# Substitutions in a nanobody designed against a Halococcus DUF2795 protein

The target was a DUF2795 domain-containing protein from Halococcus.

Target sequence: MQEVKLGRIAPVLAELEYPISREAVVDQLGETTVLLADGKVNFGDLIDEANEETFDSHDSLLLETMNLLPRHAVGEPYQSEGEG

Starting nanobody, numbered sequentially along the chain: EVQLVESGGGLVEAGGSLRLSCVASGLTDYIKEMAWFRQVPGQEREFVSHISVRDGSTYYADSVKGRFTISRDNAKNAMYLQMNELKPDDTAVYYCAAALIRLSAVSDPDLWQFWGQGTQVTVSS

The predicted pose of the binder on its target:
């Protein structure tokens, strides 16, 4: 089991061999936890929600991963953060 | 993948100006946020400025407000940082960053997915 910060998900996905089935992604990374600004999500649970059964490339899986992330987990404004 | 290439760093006297550029390639249609960070050796990366790709809204760290201006040229997939009234404390390696998802915690470097190689800015007193 590993934890991966959101900013480091792209290199983790780059280590897979493409094309890859959704089931194979879950088999290889399904116990990975993605750390977000205000929470965590299990990567296997996330990818199980994908409509695509096969990912042809790193870019396609990365983009689908970003589309599946919950709104409040990555981008909702929170009082204590975005004041840079 | 997104590739980011910074340029425009250099040596400048205190009170001077520099303009940094960052050109993006790859998944450029999917970039949602872009930012500049900077790093002094032995310290963590420090947030400098952010621009939202969608609506062009900007954010600045307090230490650079009024002196630095971030801008973006959508047609060229380029981001710029105009740095005026430079101080020795601005000396650092400046990094361009991009995210494929909206971020509210823009100052947290661990949330940004893509980074450039960095460009050195040195401000002499």

All structures and outcomes were computed rather than measured, so every effect on binding is a prediction.

## Ser104 to Ala, Trp112 to Ser, Phe114 to Ser

This CDR3 mutant ranked far worse than the starting design. Originally, Ser104 hydrogen-bonded to the backbone of target Glu76, Trp112 grazed target Gly7, and Phe114 lay against the target's helical Leu62. The mutant could not be placed reliably. Losing the hydroxyl or either aromatic ring may have been responsible.

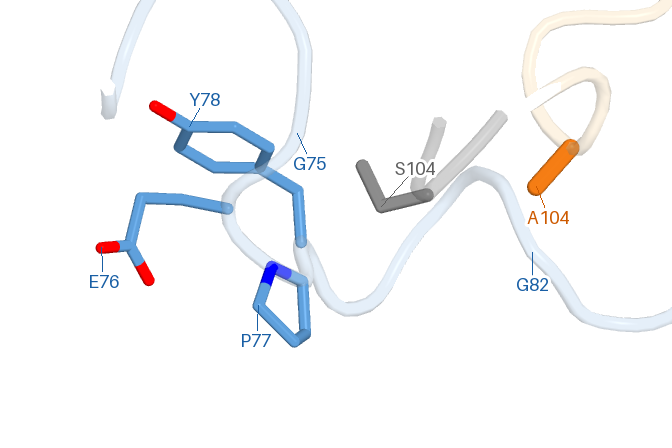
Ser104 to Ala, overlaid on the earlier pose near target Gly75, Glu76 and Pro77, with the old side chain gray, the new one orange and target residues blue. Dashes in these pictures mark polar contacts in a single prediction; only those that persist from model to model count as bonds in the text.

## Leu100 to Phe, Asp110 to Gln, Leu111 to Met

Computed binding fell sharply with these CDR3 substitutions. In the starting design, Leu100 rested on target Leu62 and Met66, Asp110 formed a salt bridge with target Lys5, and Leu111 sat against target Leu6, Leu36 and Ala37. No dependable complex emerged, perhaps because glutamine lacks the charge to pair with lysine, or because the reshaped hydrophobic side chains fitted poorly.

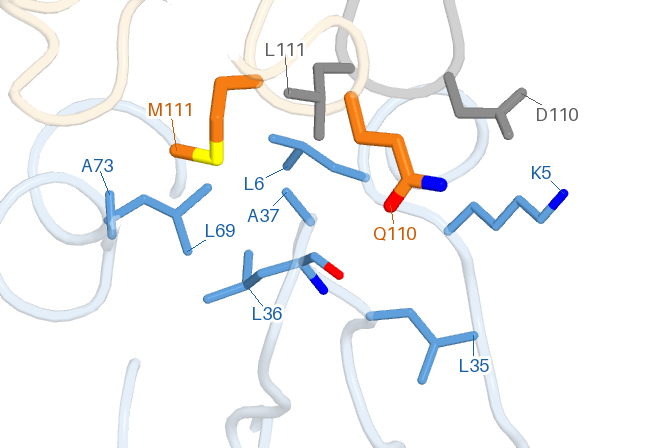
Leu111 to Met and Asp110 to Gln, beside target Lys5, Leu6, Leu36 and Ala37.

## Leu100 to Asp, Asp110 to Glu

The mutant was far inferior to the starting design by the score, and its binding geometry was uncertain. Aspartate at 100 would bring a charge against nonpolar target Leu62 and Met66, a likely penalty. Glutamate at 110 kept its charge, but its extra length may have disturbed pairing with target Lys5.

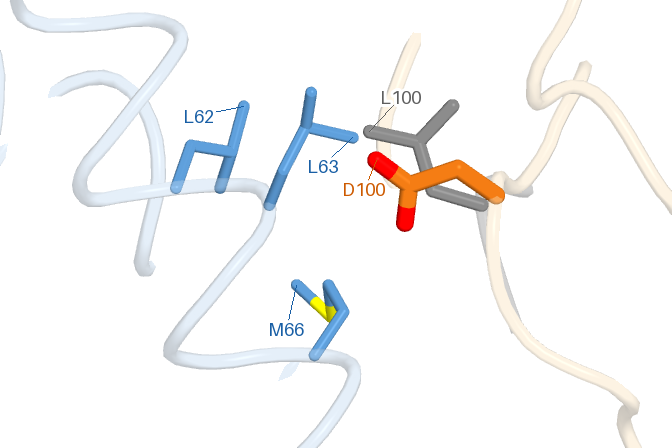
Leu100 to Asp, overlaid on the earlier pose near target Leu62, Leu63 and Met66.

## Ala105 to Val, Leu111 to Glu, Trp112 to Tyr

Computed binding went up, and this CDR3 mutant became the running best. Val105 pressed against target Ala37, which alanine had only brushed. Glu111 gave up some of leucine's hydrophobic contact but hydrogen-bonded to the backbone of that same loop residue. Tyr112, like tryptophan, only skimmed target Gly7.

The nanobody also shifted, gaining hydrogen bonds from Ser104 to target Asp38 and from Gln113 to the backbone of target Leu6. A better polar match to the target's loops plausibly helped, although no single substitution could be credited.

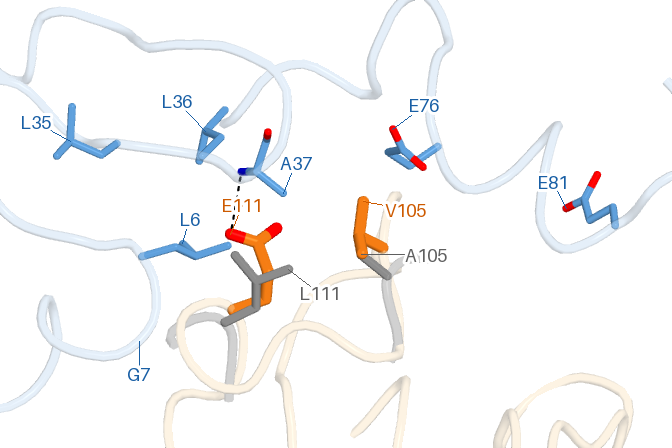
Leu111 to Glu and Ala105 to Val, with target Leu6, Leu36 and Ala37.

## Leu100 to Phe, Ile101 to Leu, Asp110 to Leu

Against the new running best, this mutant ranked far worse. Ile101 had lain on target Met66 and Leu69, extending the hydrophobic contact of Leu100. With no trustworthy pose, the cause remained open: the new shapes may have fitted badly, and Leu110 could not form a salt bridge with target Lys5.

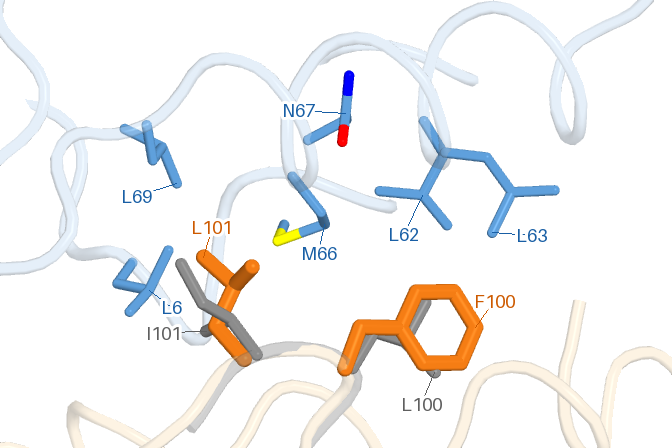
Ile101 to Leu and Leu100 to Phe, overlaid on the earlier pose near target Leu62, Met66 and Leu69.

## Ser52 to Arg, Arg102 to Glu

This pair was superior by the score and was carried forward. Position 52, in CDR2, made no persistent target contact before or after. In CDR3, Arg102 had also lacked one, whereas Glu102 lightly touched target Arg71 as the pose shifted. Reversing the charge near an arginine may have improved the electrostatics, but so faint a contact explained little.

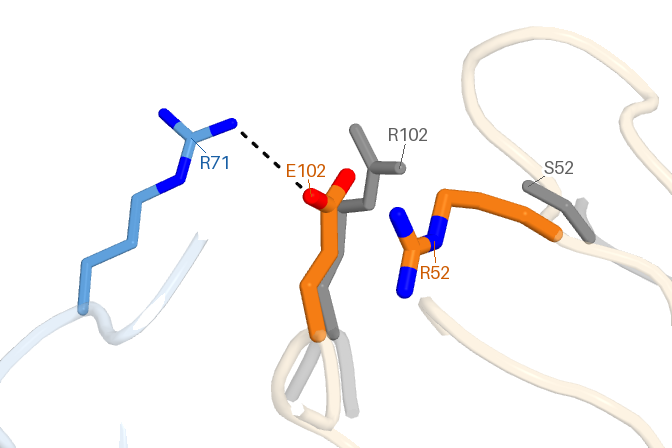
Arg102 to Glu and Ser52 to Arg, shown with target Arg71.

## Asp108 to Lys, Asp110 to Tyr, Glu111 to Ser

These CDR3 substitutions sent computed binding steeply down. Position 108 still only brushed target Ala37. Tyr110 touched target Lys5 and Ala37 and kept the main-chain hydrogen bond with target Gly7, but lost the salt bridge. Glu111 had by now settled against target Leu36 as well as Ala37; the shorter serine lost that packing and the hydrogen bond to the Ala37 backbone. Added bulk apparently could not replace these interactions.

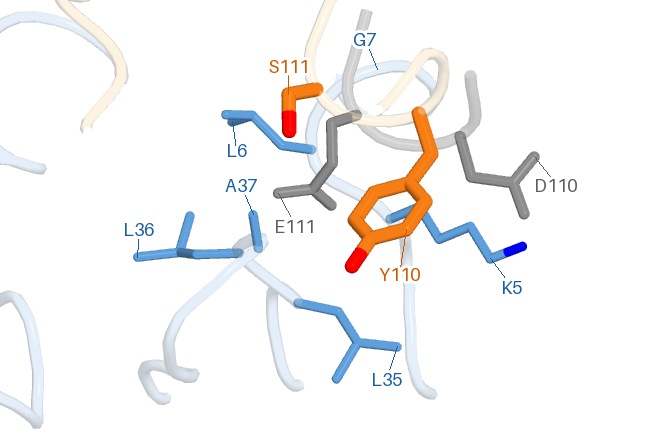
Asp110 to Tyr and Glu111 to Ser, near target Lys5, Gly7, Leu36 and Ala37.

## Ser107 to Val, Glu111 to Asn, Gln113 to Leu

The resulting mutant ranked far below the running best and had no well-defined placement. Ser107 had made no lasting target contact, so the other positions were likelier causes. Asparagine at 111 may have been too short to reach the backbone of target Ala37, and a leucine side chain could not reproduce the hydrogen bond from Gln113 to target Leu6.

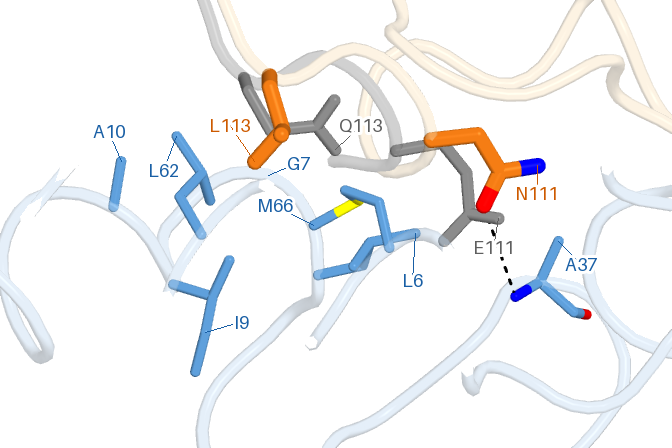
Gln113 to Leu and Glu111 to Asn, with target Leu6, Ala37 and Met66.

## Ser104 to Thr, Asp108 to Gly, Asp110 to Lys

By the score, this combination was far inferior, and its pose was unresolved. Lys110 would face target Lys5 with a like charge, probably turning attraction into repulsion. Threonine might also have disturbed the hydrogen bond to target Asp38, and glycine might have loosened CDR3.

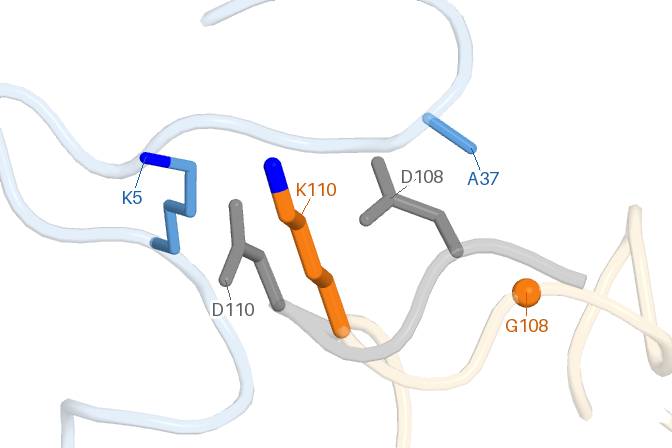
Asp110 to Lys and Asp108 to Gly, beside target Lys5 and Ala37.

## Tyr30 to Trp, Asp108 to Ala, Glu111 to Ser

Computed binding went down. In CDR1, Trp30 preserved tyrosine's contact with target Leu63, while position 108 stayed marginal. The clearest loss was at 111, where serine again gave up the hold on target Leu36 and Ala37. A new contact between Ile101 and target Pro70 evidently did not compensate.

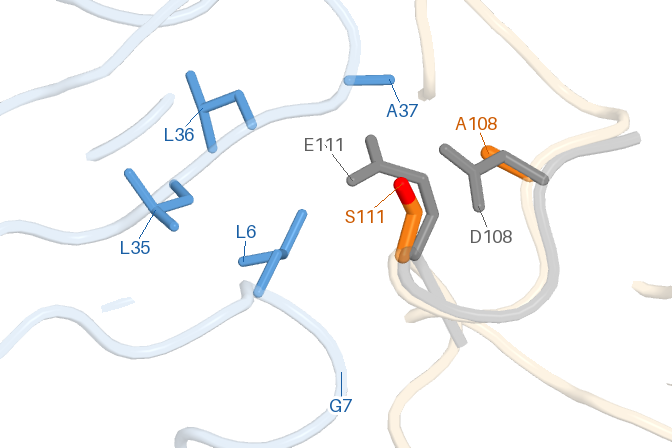
Glu111 to Ser and Asp108 to Ala, near target Leu6, Gly7, Leu36 and Ala37.

## Asp110 to Glu, Tyr112 to Ser

This mutant ranked worse than the running best. Glu110 still touched target Lys5 and bonded to target Gly7, but its salt bridge moved to target Arg8. Position 112 remained peripheral. In the shifted pose, Ile101 exchanged target Leu69 for Leu6, and framework Glu1 approached the like-charged target Asp59. Side-chain length may therefore have mattered at 110, though Ser112 could have contributed.

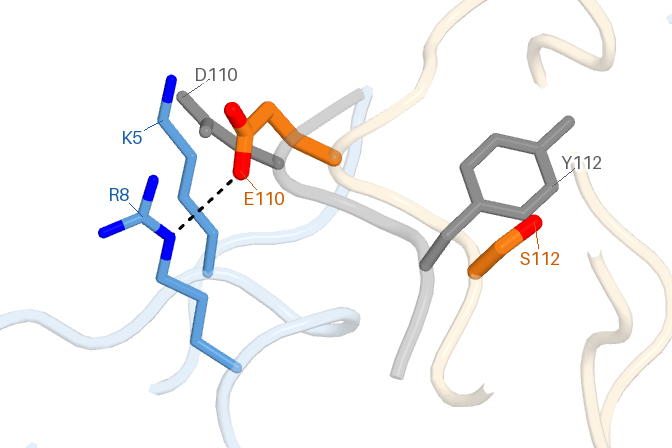
Asp110 to Glu and Tyr112 to Ser, with target Lys5 and Arg8.

## Tyr30 to His, Glu111 to Asn

A large drop in computed binding followed these substitutions. His30 stayed on target Leu63, but Asn111 lay against target Leu6 instead of Leu36 and Ala37. The nanobody moved, losing hydrogen bonds from Glu1 to target His58 and from Ser104 to target Asp38, and bringing Glu1 near the negative charge of target Asp59. This suggested that Glu111 helped hold the overall orientation.

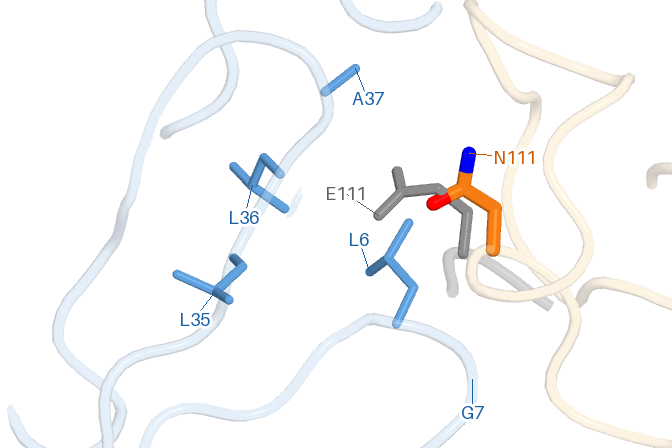
Glu111 to Asn, among target Leu6, Gly7, Leu36 and Ala37.

## Glu33 to Asp, Val105 to Ser, Ser107 to Thr

The mutant ranked better and became the running best. Neither position 33 in CDR1 nor 107 in CDR3 engaged the target consistently, and Ser105 touched target Ala37 less than valine had. Elsewhere, Ile101 traded target Leu69 for Leu6. These contacts did not explain the gain, but they suggested that close packing at 105 was dispensable.

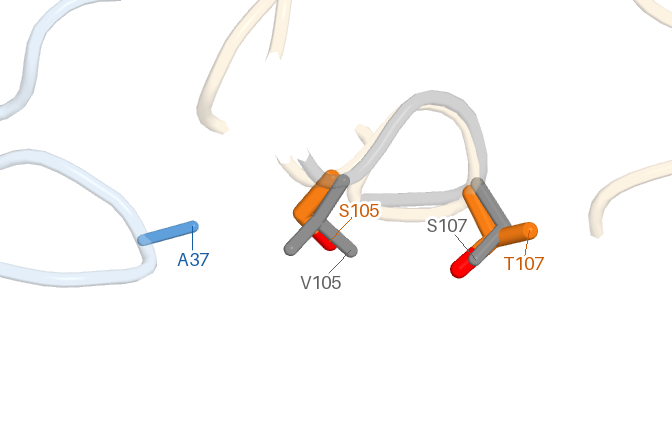
Val105 to Ser and Ser107 to Thr near target Ala37, with the earlier nanobody overlaid on the new pose.

## Leu27 to Met, Tyr30 to Lys, Asp110 to Leu

Compared with the updated running best, this mutant was far inferior by the score. CDR1 kept its contacts, with Met27 on target Asp59 and Leu63 and Lys30 on Leu63, although Glu1 no longer lay against target His58. Leu110 retained contact with target Lys5 and the main-chain bond to target Gly7, leaving the missing salt bridge as a likely contributor.

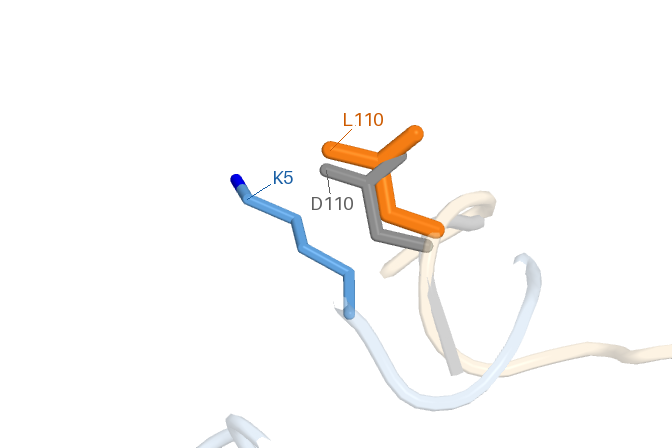
Asp110 to Leu, beside target Lys5.

## Leu27 to Tyr, Gln113 to Ser

Computed binding went far down, and no convincing complex was obtained. Leu27 had fitted against target Asp59 and Leu63, and Gln113 against target Met66. Tyrosine may have crowded this helical surface, while serine may have fallen short of it.

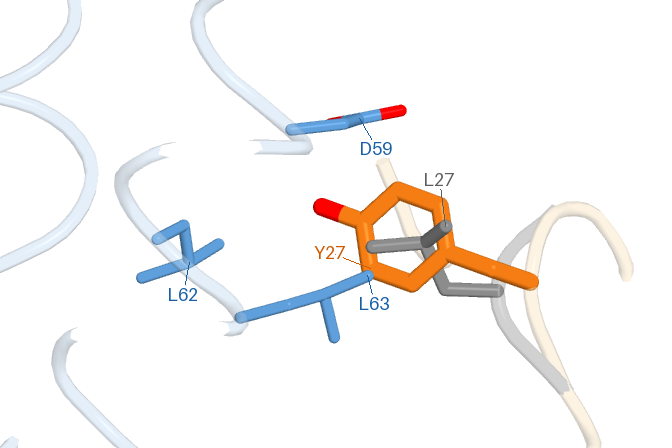
Leu27 to Tyr, overlaid on the earlier pose near target Asp59, Leu62 and Leu63.

## Leu27 to Arg, Tyr112 to Lys, Phe114 to Ser

These substitutions ranked far worse and left the pose in doubt. Arginine could in principle pair with target Asp59, but it replaced a leucine that also covered target Leu63. Serine removed the ring lying on target Leu62. Reduced hydrophobic cover of the helix was a plausible cause, though the added charge at 112 could not be excluded.

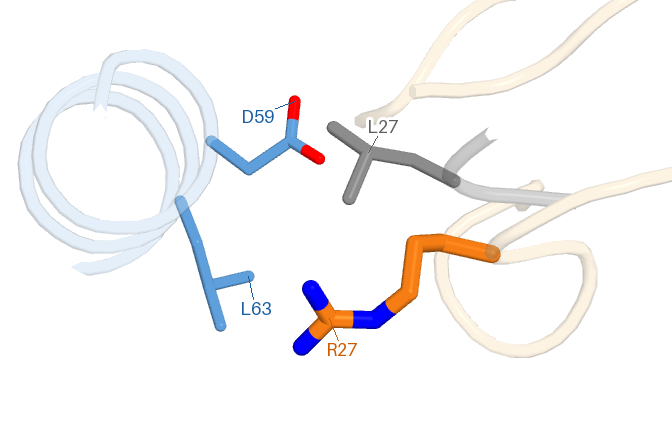
Leu27 to Arg, with target Asp59 and Leu63.

## Tyr30 to Arg, Leu100 to Met, Glu111 to Leu

The mutant proved far inferior by the score and could not be positioned with confidence. Restoring leucine at 111 removed the group that had bonded to the backbone of target Ala37. Because the starting design had accommodated that leucine, disturbed packing of positions 30 and 100 on target Leu62, Leu63 and Met66 may also have mattered.

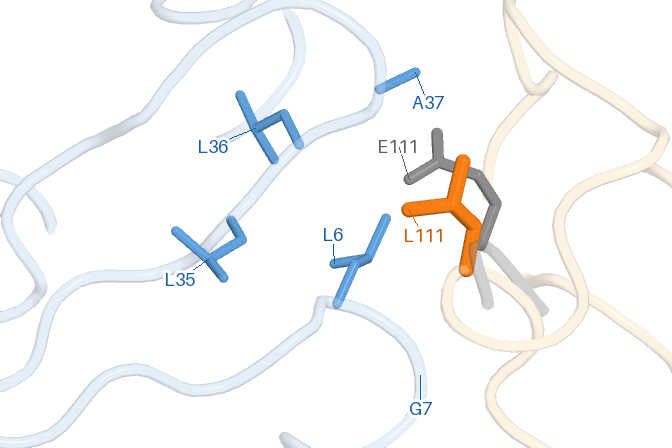
Glu111 to Leu, near target Leu6, Leu36 and Ala37.

## The final design and what the predictions favored

The best design overall carried Glu33 to Asp, Ser52 to Arg, Arg102 to Glu, Ala105 to Ser, Ser107 to Thr, Leu111 to Glu and Trp112 to Tyr. It ranked far better than the start, and its interface was predicted with moderate confidence.

Final sequence: EVQLVESGGGLVEAGGSLRLSCVASGLTDYIKDMAWFRQVPGQEREFVSHIRVRDGSTYYADSVKGRFTISRDNAKNAMYLQMNELKPDDTAVYYCAAALIELSSVTDPDEYQFWGQGTQVTVSS

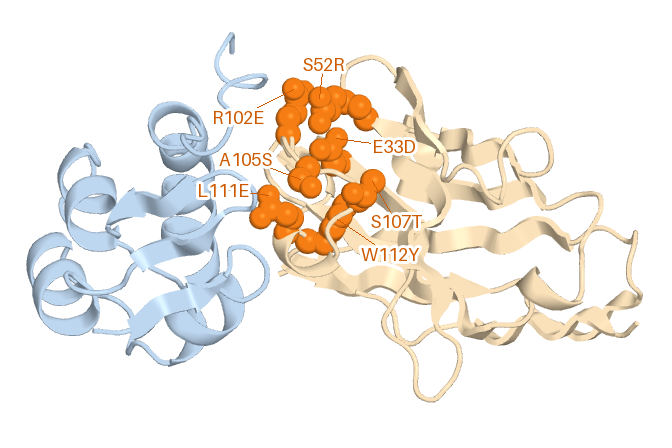
The final complex, with the target pale blue, the nanobody pale orange and side chains that differ from the start as orange spheres.

The predictions favored hydrophobic cover of the target's helical Leu62, Leu63 and Met66, supplied by nanobody Leu27, Tyr30, Leu100, Ile101 and Phe114, with Gln113 alongside. On the target's strands and loops, they favored polar side chains of suitable reach: a short acidic Asp110 for target Lys5, a longer Glu111 for the backbone of target Ala37, and a small hydroxyl-bearing Ser104 for target Asp38. Framework Glu1 added a hydrogen bond to target His58.

Every mutant that replaced Asp110, Leu100, Leu27, Tyr30 or Phe114, or removed Glu111 once it was present, ranked worse. Substitutions always came in groups, so these individual preferences remained inferences. On that evidence, the predictions argued against neutralizing, reversing or lengthening Asp110, shortening Glu111, and putting charged or small polar residues on the hydrophobic patch. They left more room for change at the nanobody's peripheral positions 33, 52, 102, 105, 107 and 112.